# Designing a minibinder for a bacterial YdhG-like domain-containing protein

Target sequence: MAEHKWHEEFAALKKIVLSAHLTEETKWGCACFTYNDQNVVLIHGFKEYCALLFFKGSIMHDPENILVQQTANVQAGRQLRFTGLAEIKKQAKVIKDYVEEAIRVEKSGAKVEFKDTNDFPMADEFLQKLDEHPALAEAFYALTPGRQRGYLLHFSSAKQSKTRESRVEKCMPQILAGKGLDD

Starting binder: DDDEALEEFFAMLVSGPFSPRHALARYFRLLVERYRRTGRSGMTLRQYLRKQRQRAERYLRAYRSALAQ

This is the structural model for those sequences.
């Protein structure tokens, strides 16, 4: 997969990252590097590039202006991106400086302040059913936004978990049929 | 490009602020928007969502396994 394509690049990036005082773990199927059990940076690849992803990238100093925000919706994570081994080798010092900056941020205790989103709340009991039933998830997200919000309000308005579970279970056939709550 | 949606999902999954299930919910909503913009005439919305969920599944499986320890 992506790891096979970028094998040499991953090895080079790992060598640079391990020259700093971080602990290597495997998370999300990736080499992930931690400081005091906190995620600092990981190595990942996509179709067109491989990357170091910095978990608190949004609050790191970026003197070379090379950190990439994946999309406008990504609040914390930032990437250094590479398309070849020669690029990684040429930039090894810069890469290490960014890893050291990430460690500095973690040592400082700084935390990313997340902005609220406008997403309508989803009851945990419903999220669990969506996770357990792929067909339910596919059907629910294919509904119009208004029908989705109708179900979400119906579930979330119940104060007791048992009532939320009951409402979710009762609505599953309607959702699978592509119907709204009052259809 | 389908990779952009997966890139955003992965970034949100690992760096927050959302739980894995909330990050997946946002991923599906992004996919619906992309489907409607690109006019995927050879595939229904449900078929498209199924395909993209399968691409994401290994990330969720690995994440759940790591957190369960």
């Amino acid at each position: 997969m992506a790891e096979h394509k970028w094998h040499e690049e991953f090895a080079a990036l790992k060598k640079i990252v391990l020259s700093a005082h971080l602990t290597e773990e495997t998370k999300w199927g990736c080499a992930c590097f931690t400081y005091n059990d906190q995620n600092v940076v990981l190595i990942h690849g996509f179709k067109e590039y491989c990357a170091l992803l910095f978990f608190k990238g949004s609050i790191m100093h970026d003197p070379e202006n090379i950190l990439v925000q994946q999309t406008a919706n990504v609040q914390a994570g930032r990437q250094l991106r590479f398309t070849g081994l020669a690029e990684i080798k040429k930039q090894a010092k810069v890469i290490k400086d960014y890893v050291e900056e990430a460690i500095r941020v973690e040592k400082s205790g700084a935390k990313v302040e997340f902005k609220d989103t406008n997403d309508f709340p989803m009851a945990d009991e419903f999220l669990q059913k969506l996770d357990e039933h792929p067909a339910l998830a596919e059907a629910f997200y294919a509904l119009t936004p208004g029908r989705q919000r109708g179900y979400l309000l119906h579930f979330s308005s119940a104060k007791q978990s048992k009532t939320r579970e009951s409402r979710v279970e009762k609505c599953m056939p309607q959702i699978l049929a592509g119907k709204g709550l009052d259809d | 490009d389908d990779d952009e949606a997966l890139e955003e999902f992965f970034a949100m999954l690992v760096s927050g602020p959302f739980s894995p299930r909330h990050a997946l919910a946002r991923y599906f909503r992004l996919l619906v928007e992309r489907y409607r913009r690109t006019g995927r005439s050879g595939m229904t919305l449900r078929q498209y969502l199924r395909k993209q969920r399968q691409r994401a599944e290994r990330y969720l499986r690995a994440y759940r396994s790591a957190l369960a320890q």

All structures and binding outcomes here are computational predictions, not assay results.

## Step 1: P17→A + F28→Y

The binder's loop residue P17 touches target F114, and its F28, in helix 2, touches target Y141. Does this variant retain, exceed or fall short of the starting design's predicted binding?

Result: It exceeds it and becomes the current lead. A17 still touches F114, Y28 adds target A137, and binder E7 gains a hydrogen bond to target Q79. Tyrosine's extra reach may help, but neither substitution is tested alone.

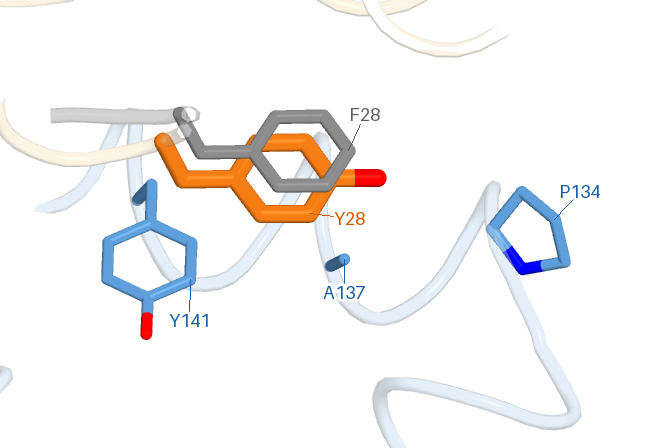
F28→Y beside target P134, A137 and Y141, with the old side chain gray, the new one orange and target residues blue. Only one of the repeated predictions is pictured each time, with dashes for its possible hydrogen bonds; the discussion ignores those that don't recur across predictions.

## Step 2: F10→P + R50→Y

In helix 1, F10 nestles among target W28, L42, H44 and L53. In helix 3, R50 forms a salt bridge with target E138. Can the variant out-bind the current lead in the model?

Result: No, it falls far short, with no reliable placement on the target. Proline removes the ring and tends to break helices, while tyrosine cannot form the salt bridge. Either could contribute.

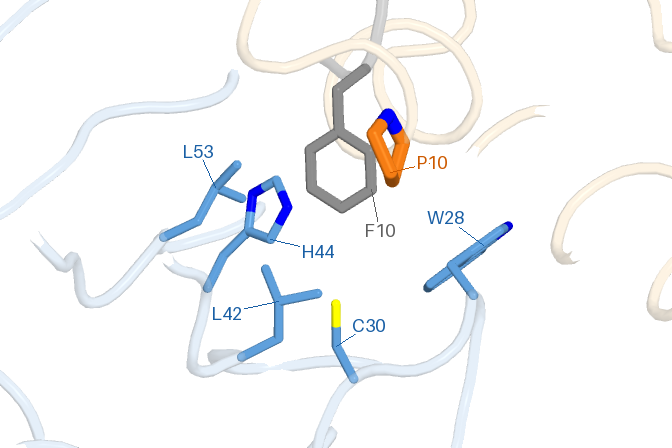
F10→P overlaid on the earlier pose, near target W28, L42, H44 and L53.

## Step 3: E8→D + L24→R

E8, in helix 1, hydrogen-bonds to target T71 and N73. L24, in helix 2, only grazes target D131. Does the variant lose predicted affinity?

Result: Yes, a great deal, and its position becomes uncertain. Aspartate may be too short for those bonds, or arginine may disturb the binder's own packing.

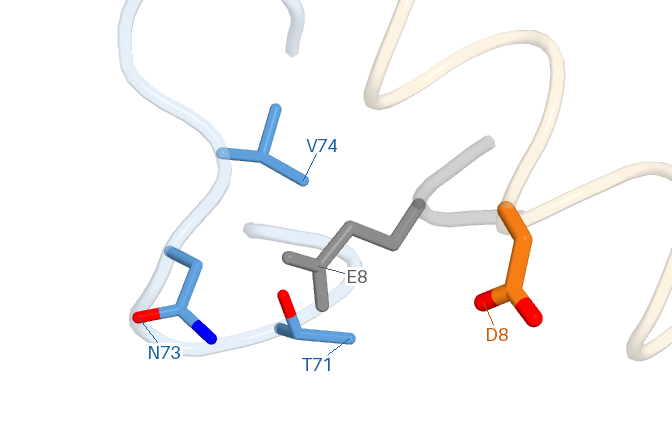
E8→D overlaid on the earlier pose, near target T71, N73 and V74.

## Step 4: E4→R + L13→P

Both sit in helix 1, E4 against target T71 and L13 against target W28. What do the substitutions do to predicted binding?

Result: They impair it severely, leaving no dependable pose. Proline probably disrupts the helix, though the charge reversal may also matter.

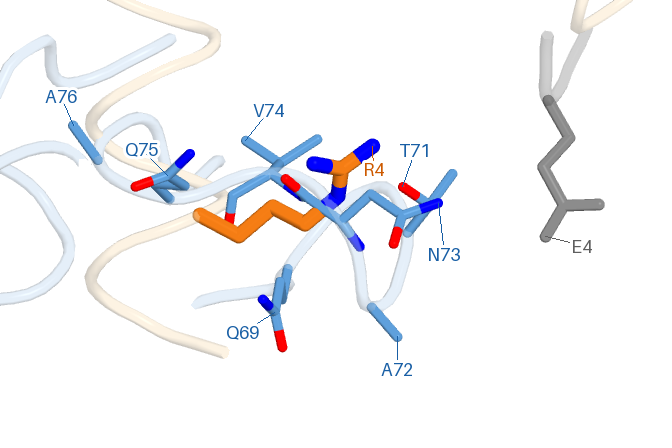
E4→R overlaid on the earlier pose, near target T71, N73 and V74.

## Step 5: F10→Y + R29→Q

F10 occupies the largely hydrophobic patch by target W28. R29, in helix 2, pairs with target D119 and touches Y141. Does the variant match, exceed or trail the current lead's computed binding?

Result: It trails badly, without a trustworthy pose. The added hydroxyl may suit the patch poorly, and neutral glutamine gives up a salt bridge.

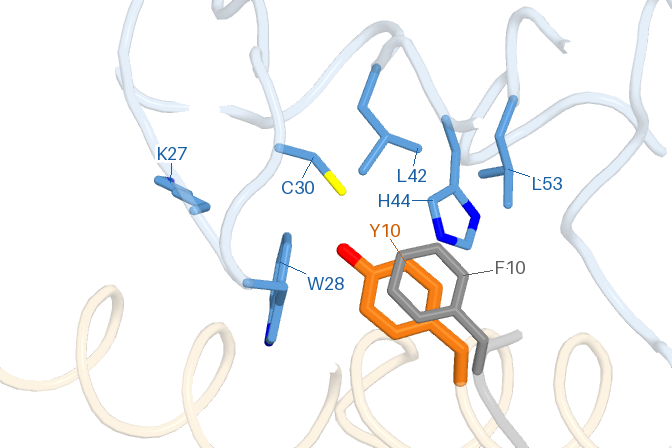
F10→Y overlaid on the earlier pose, near target W28, L42, H44 and L53.

## Step 6: F10→N

Only the ring contacting target W28, L42, H44 and L53 is replaced. Is this variant predicted to out-bind the current lead?

Result: No, it falls far short and cannot be placed reliably. This single substitution shows that position 10 matters, probably because a small polar amide cannot cover the hydrophobic patch.

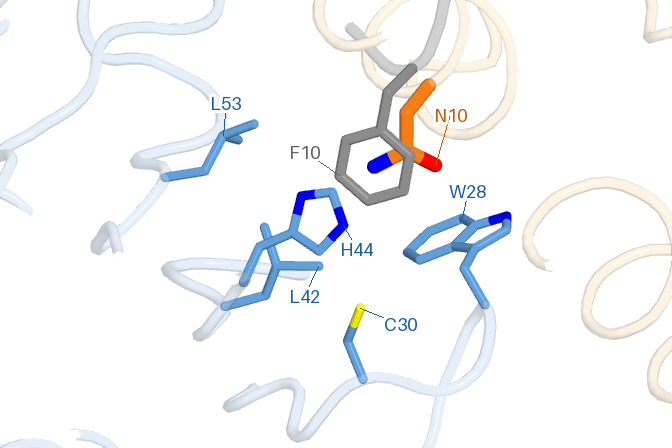
F10→N overlaid on the earlier pose, near target W28, L42, H44 and L53.

## Step 7: E8→A + A11→Q

E8 hydrogen-bonds to target T71 and N73, and A11, a helical turn away, touches target V74. Is predicted affinity lost?

Result: Yes, sharply. A8 makes no lasting contact, Q11 reaches target L53, Q70 and V74, and the binder shifts. Lost hydrogen bonds and crowding by glutamine are both plausible causes.

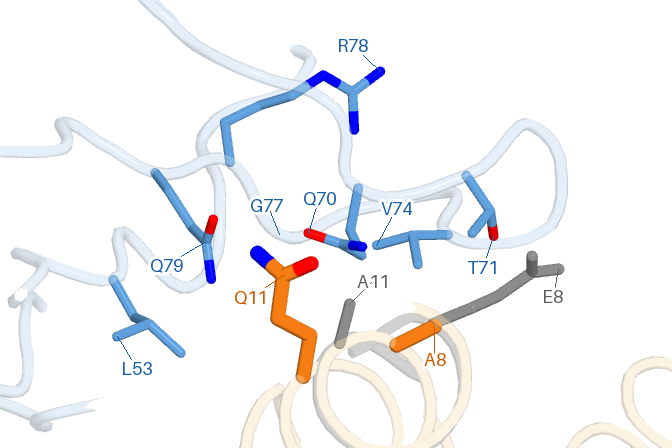
E8→A + A11→Q near target L53, Q70, T71 and V74.

## Step 8: F18→L + H22→R

Loop residue F18 lies against target F114 and T117, while H22, in helix 2, brushes target L127. How does modelled binding respond?

Result: It improves, making this the current lead. L18 has no persistent target contact, but R22 forms a salt bridge with target D124, hydrogen-bonds to the M122 backbone and rests on L127. Arginine's length and charge probably help, although its effect is not isolated.

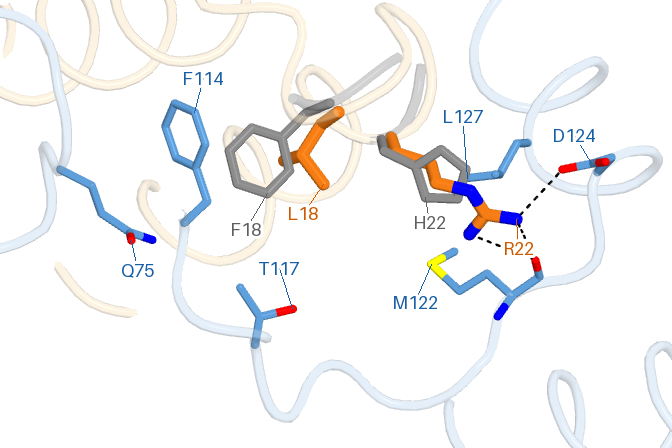
F18→L + H22→R near target F114, T117, M122, D124 and L127.

## Step 9: E7→G

E7, in helix 1, touches target F46 and Q70, hydrogen-bonds to Y49 and Q79, and pairs with R81. Does the variant keep, exceed or fall short of the current lead's predicted binding?

Result: It falls short. G7 only skims F46 and Q70. Glycine removes the polar network and may also loosen the helix.

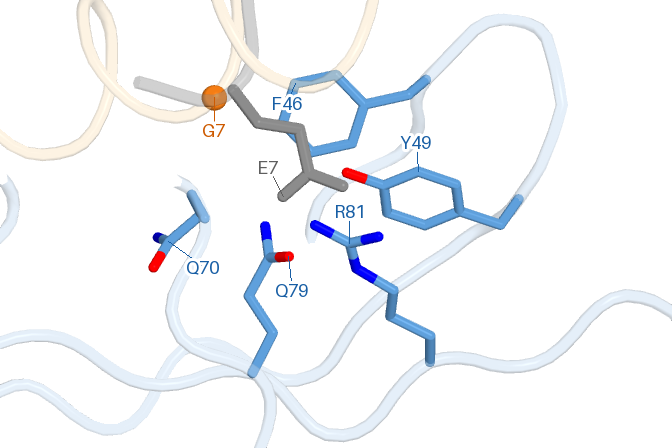
E7→G near target F46, Y49, Q70, Q79 and R81.

## Step 10: E8→R + R46→K

E8 bonds to target T71 and N73, while R46, in helix 3, lies on target E138, A139 and A142. Can the variant beat the current lead's modelled binding?

Result: No, it is far weaker in the model. K46 keeps the same neighbors, but R8 only touches T71 and loses both hydrogen bonds. That suggests position 8 is the larger problem.

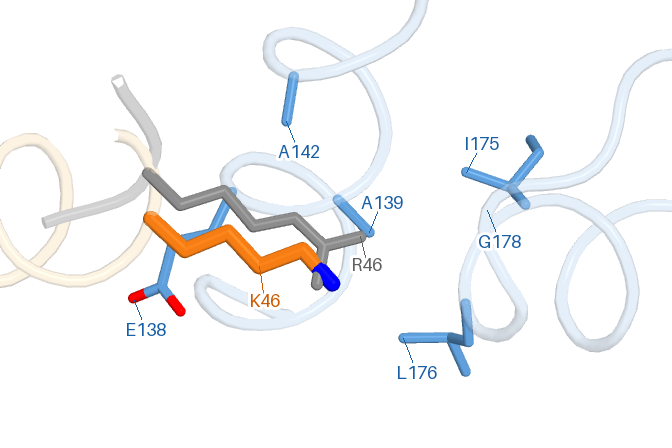
R46→K near target E138, A139 and A142.

## Step 11: F10→S + R22→K

F10 now contacts target W28, L42 and H44, and R22 engages target M122, D124 and L127. Does computed affinity drop?

Result: Yes, steeply, and the binder moves. S10 touches only W28, and K22, although still positive, loses the salt bridge and backbone bond. Two anchors appear to weaken together.

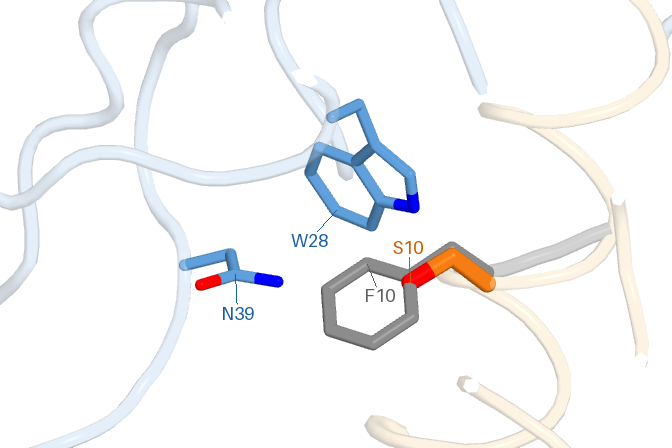
F10→S near target W28 and N39, with the old binder overlaid on the new pose.

## Step 12: A66→R

A66, near the end of helix 3, has no consistent target contact. What does arginine do to predicted binding?

Result: It enhances it, and the variant becomes the current lead. R66 makes no consistent contact either. Far along the chain, binder D3 gains a hydrogen bond to the target's K47 backbone, but the contacts do not explain how the substitution helps.

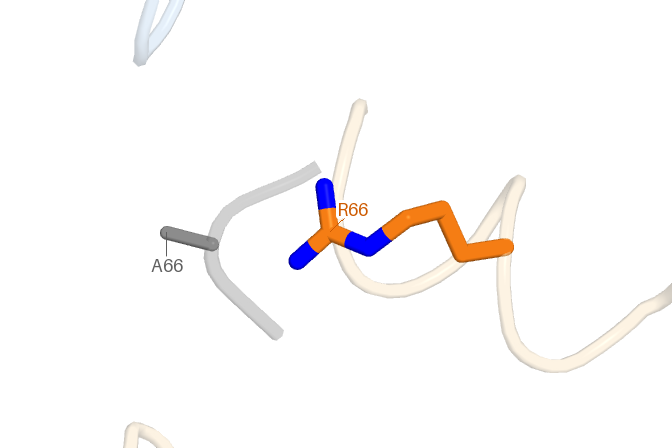
A66→R with the old binder overlaid on the new pose and no target residue near enough to draw.

## Step 13: R50→L

R50 both lies against target E138 and forms a salt bridge with it. Does the variant retain, exceed or trail the current lead's expected binding?

Result: It trails. L50 still touches E138 but offers no charge, so the lost salt bridge is the likely cause.

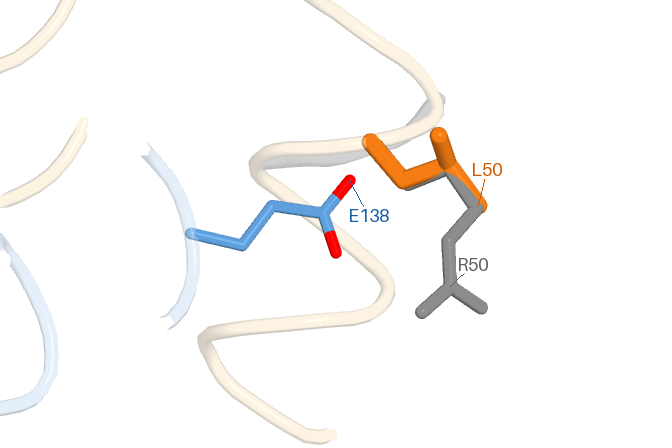
R50→L beside target E138.

## Step 14: D1→S + A11→Q

D1, at the binder's tip, makes no regular target contact, and A11 touches target V74. Can this variant out-bind the current lead in the prediction?

Result: No, it falls far short. S1 stays free and Q11 adds target L53, but binder D3, E4 and E7 each lose a contact. Glutamine may keep helix 1 from seating closely.

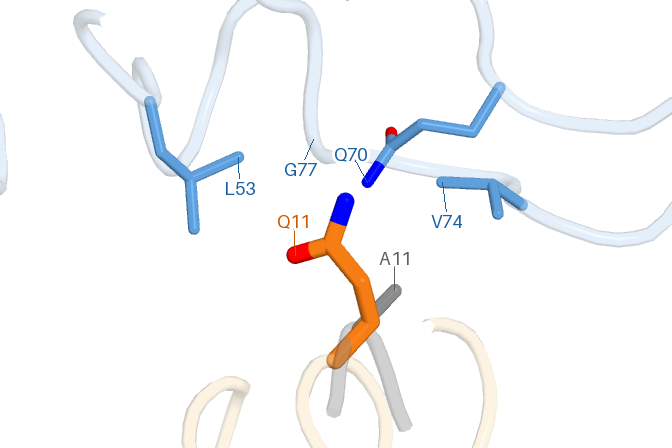
A11→Q near target L53, Q70, V74 and G77.

## Step 15: A11→Q + R29→Q

A11 rests on target V74, while R29 pairs with target D119 and touches Y141. Does the variant lose modelled affinity?

Result: Yes, heavily. Q11 hydrogen-bonds to target Q70, yet binder E4, E8 and L13 lose contacts, and Q29 loses the salt bridge. Every A11→Q variant fares poorly, which suggests crowding, though each carries a second substitution.

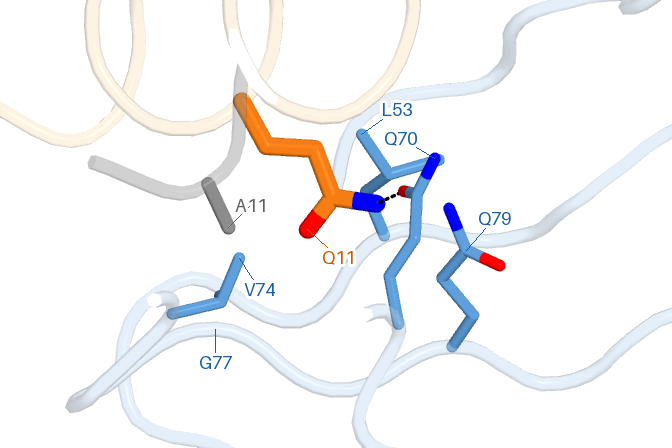
A11→Q near target L53, Q70, V74 and Q79.

## The resulting design

The best design comes from step 12 and carries P17→A + F18→L + H22→R + F28→Y + A66→R. It is predicted to bind far better than the start, with a confidently modelled interface.

Final binder: DDDEALEEFFAMLVSGALSPRRALARYYRLLVERYRRTGRSGMTLRQYLRKQRQRAERYLRAYRSRLAQ

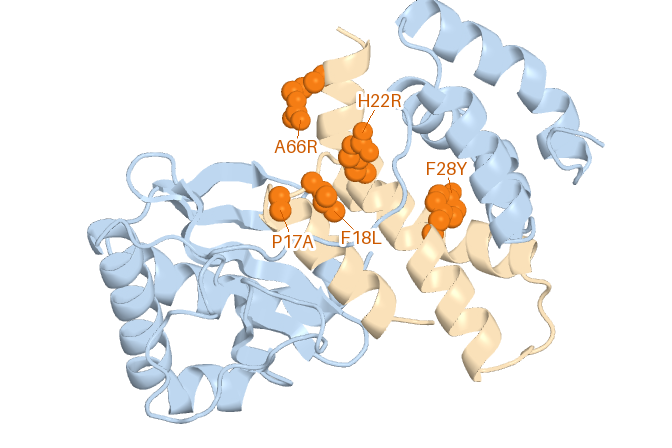
The final complex, with the target pale blue, the binder pale orange and side chains changed from the start as orange spheres.

## What this target wants

On binder helix 1, the predictions favor phenylalanine at 10 against target W28, L42, H44 and L53, with L13 and V14 also covering W28. They favor glutamate at 7 for target Y49, Q79 and R81. Paired substitutions further suggest keeping glutamate at 8 for target T71 and N73, and a small residue at 11 beside V74.

On helices 2 and 3, the predictions favor arginines facing acidic target residues. Binder R50 with E138 has the most direct support, while R22 with D124 and R29 with D119 are tested only in pairs. Binder R21, R26, R53 and R64 also form salt bridges but are never varied. Y28 suits the surface at target A137 and Y141, and R66 helps for reasons the contacts leave open.

The predictions argue against polar replacements for F10, proline or glycine in helix 1, glutamine at 11, and trading salt bridges for neutral contacts.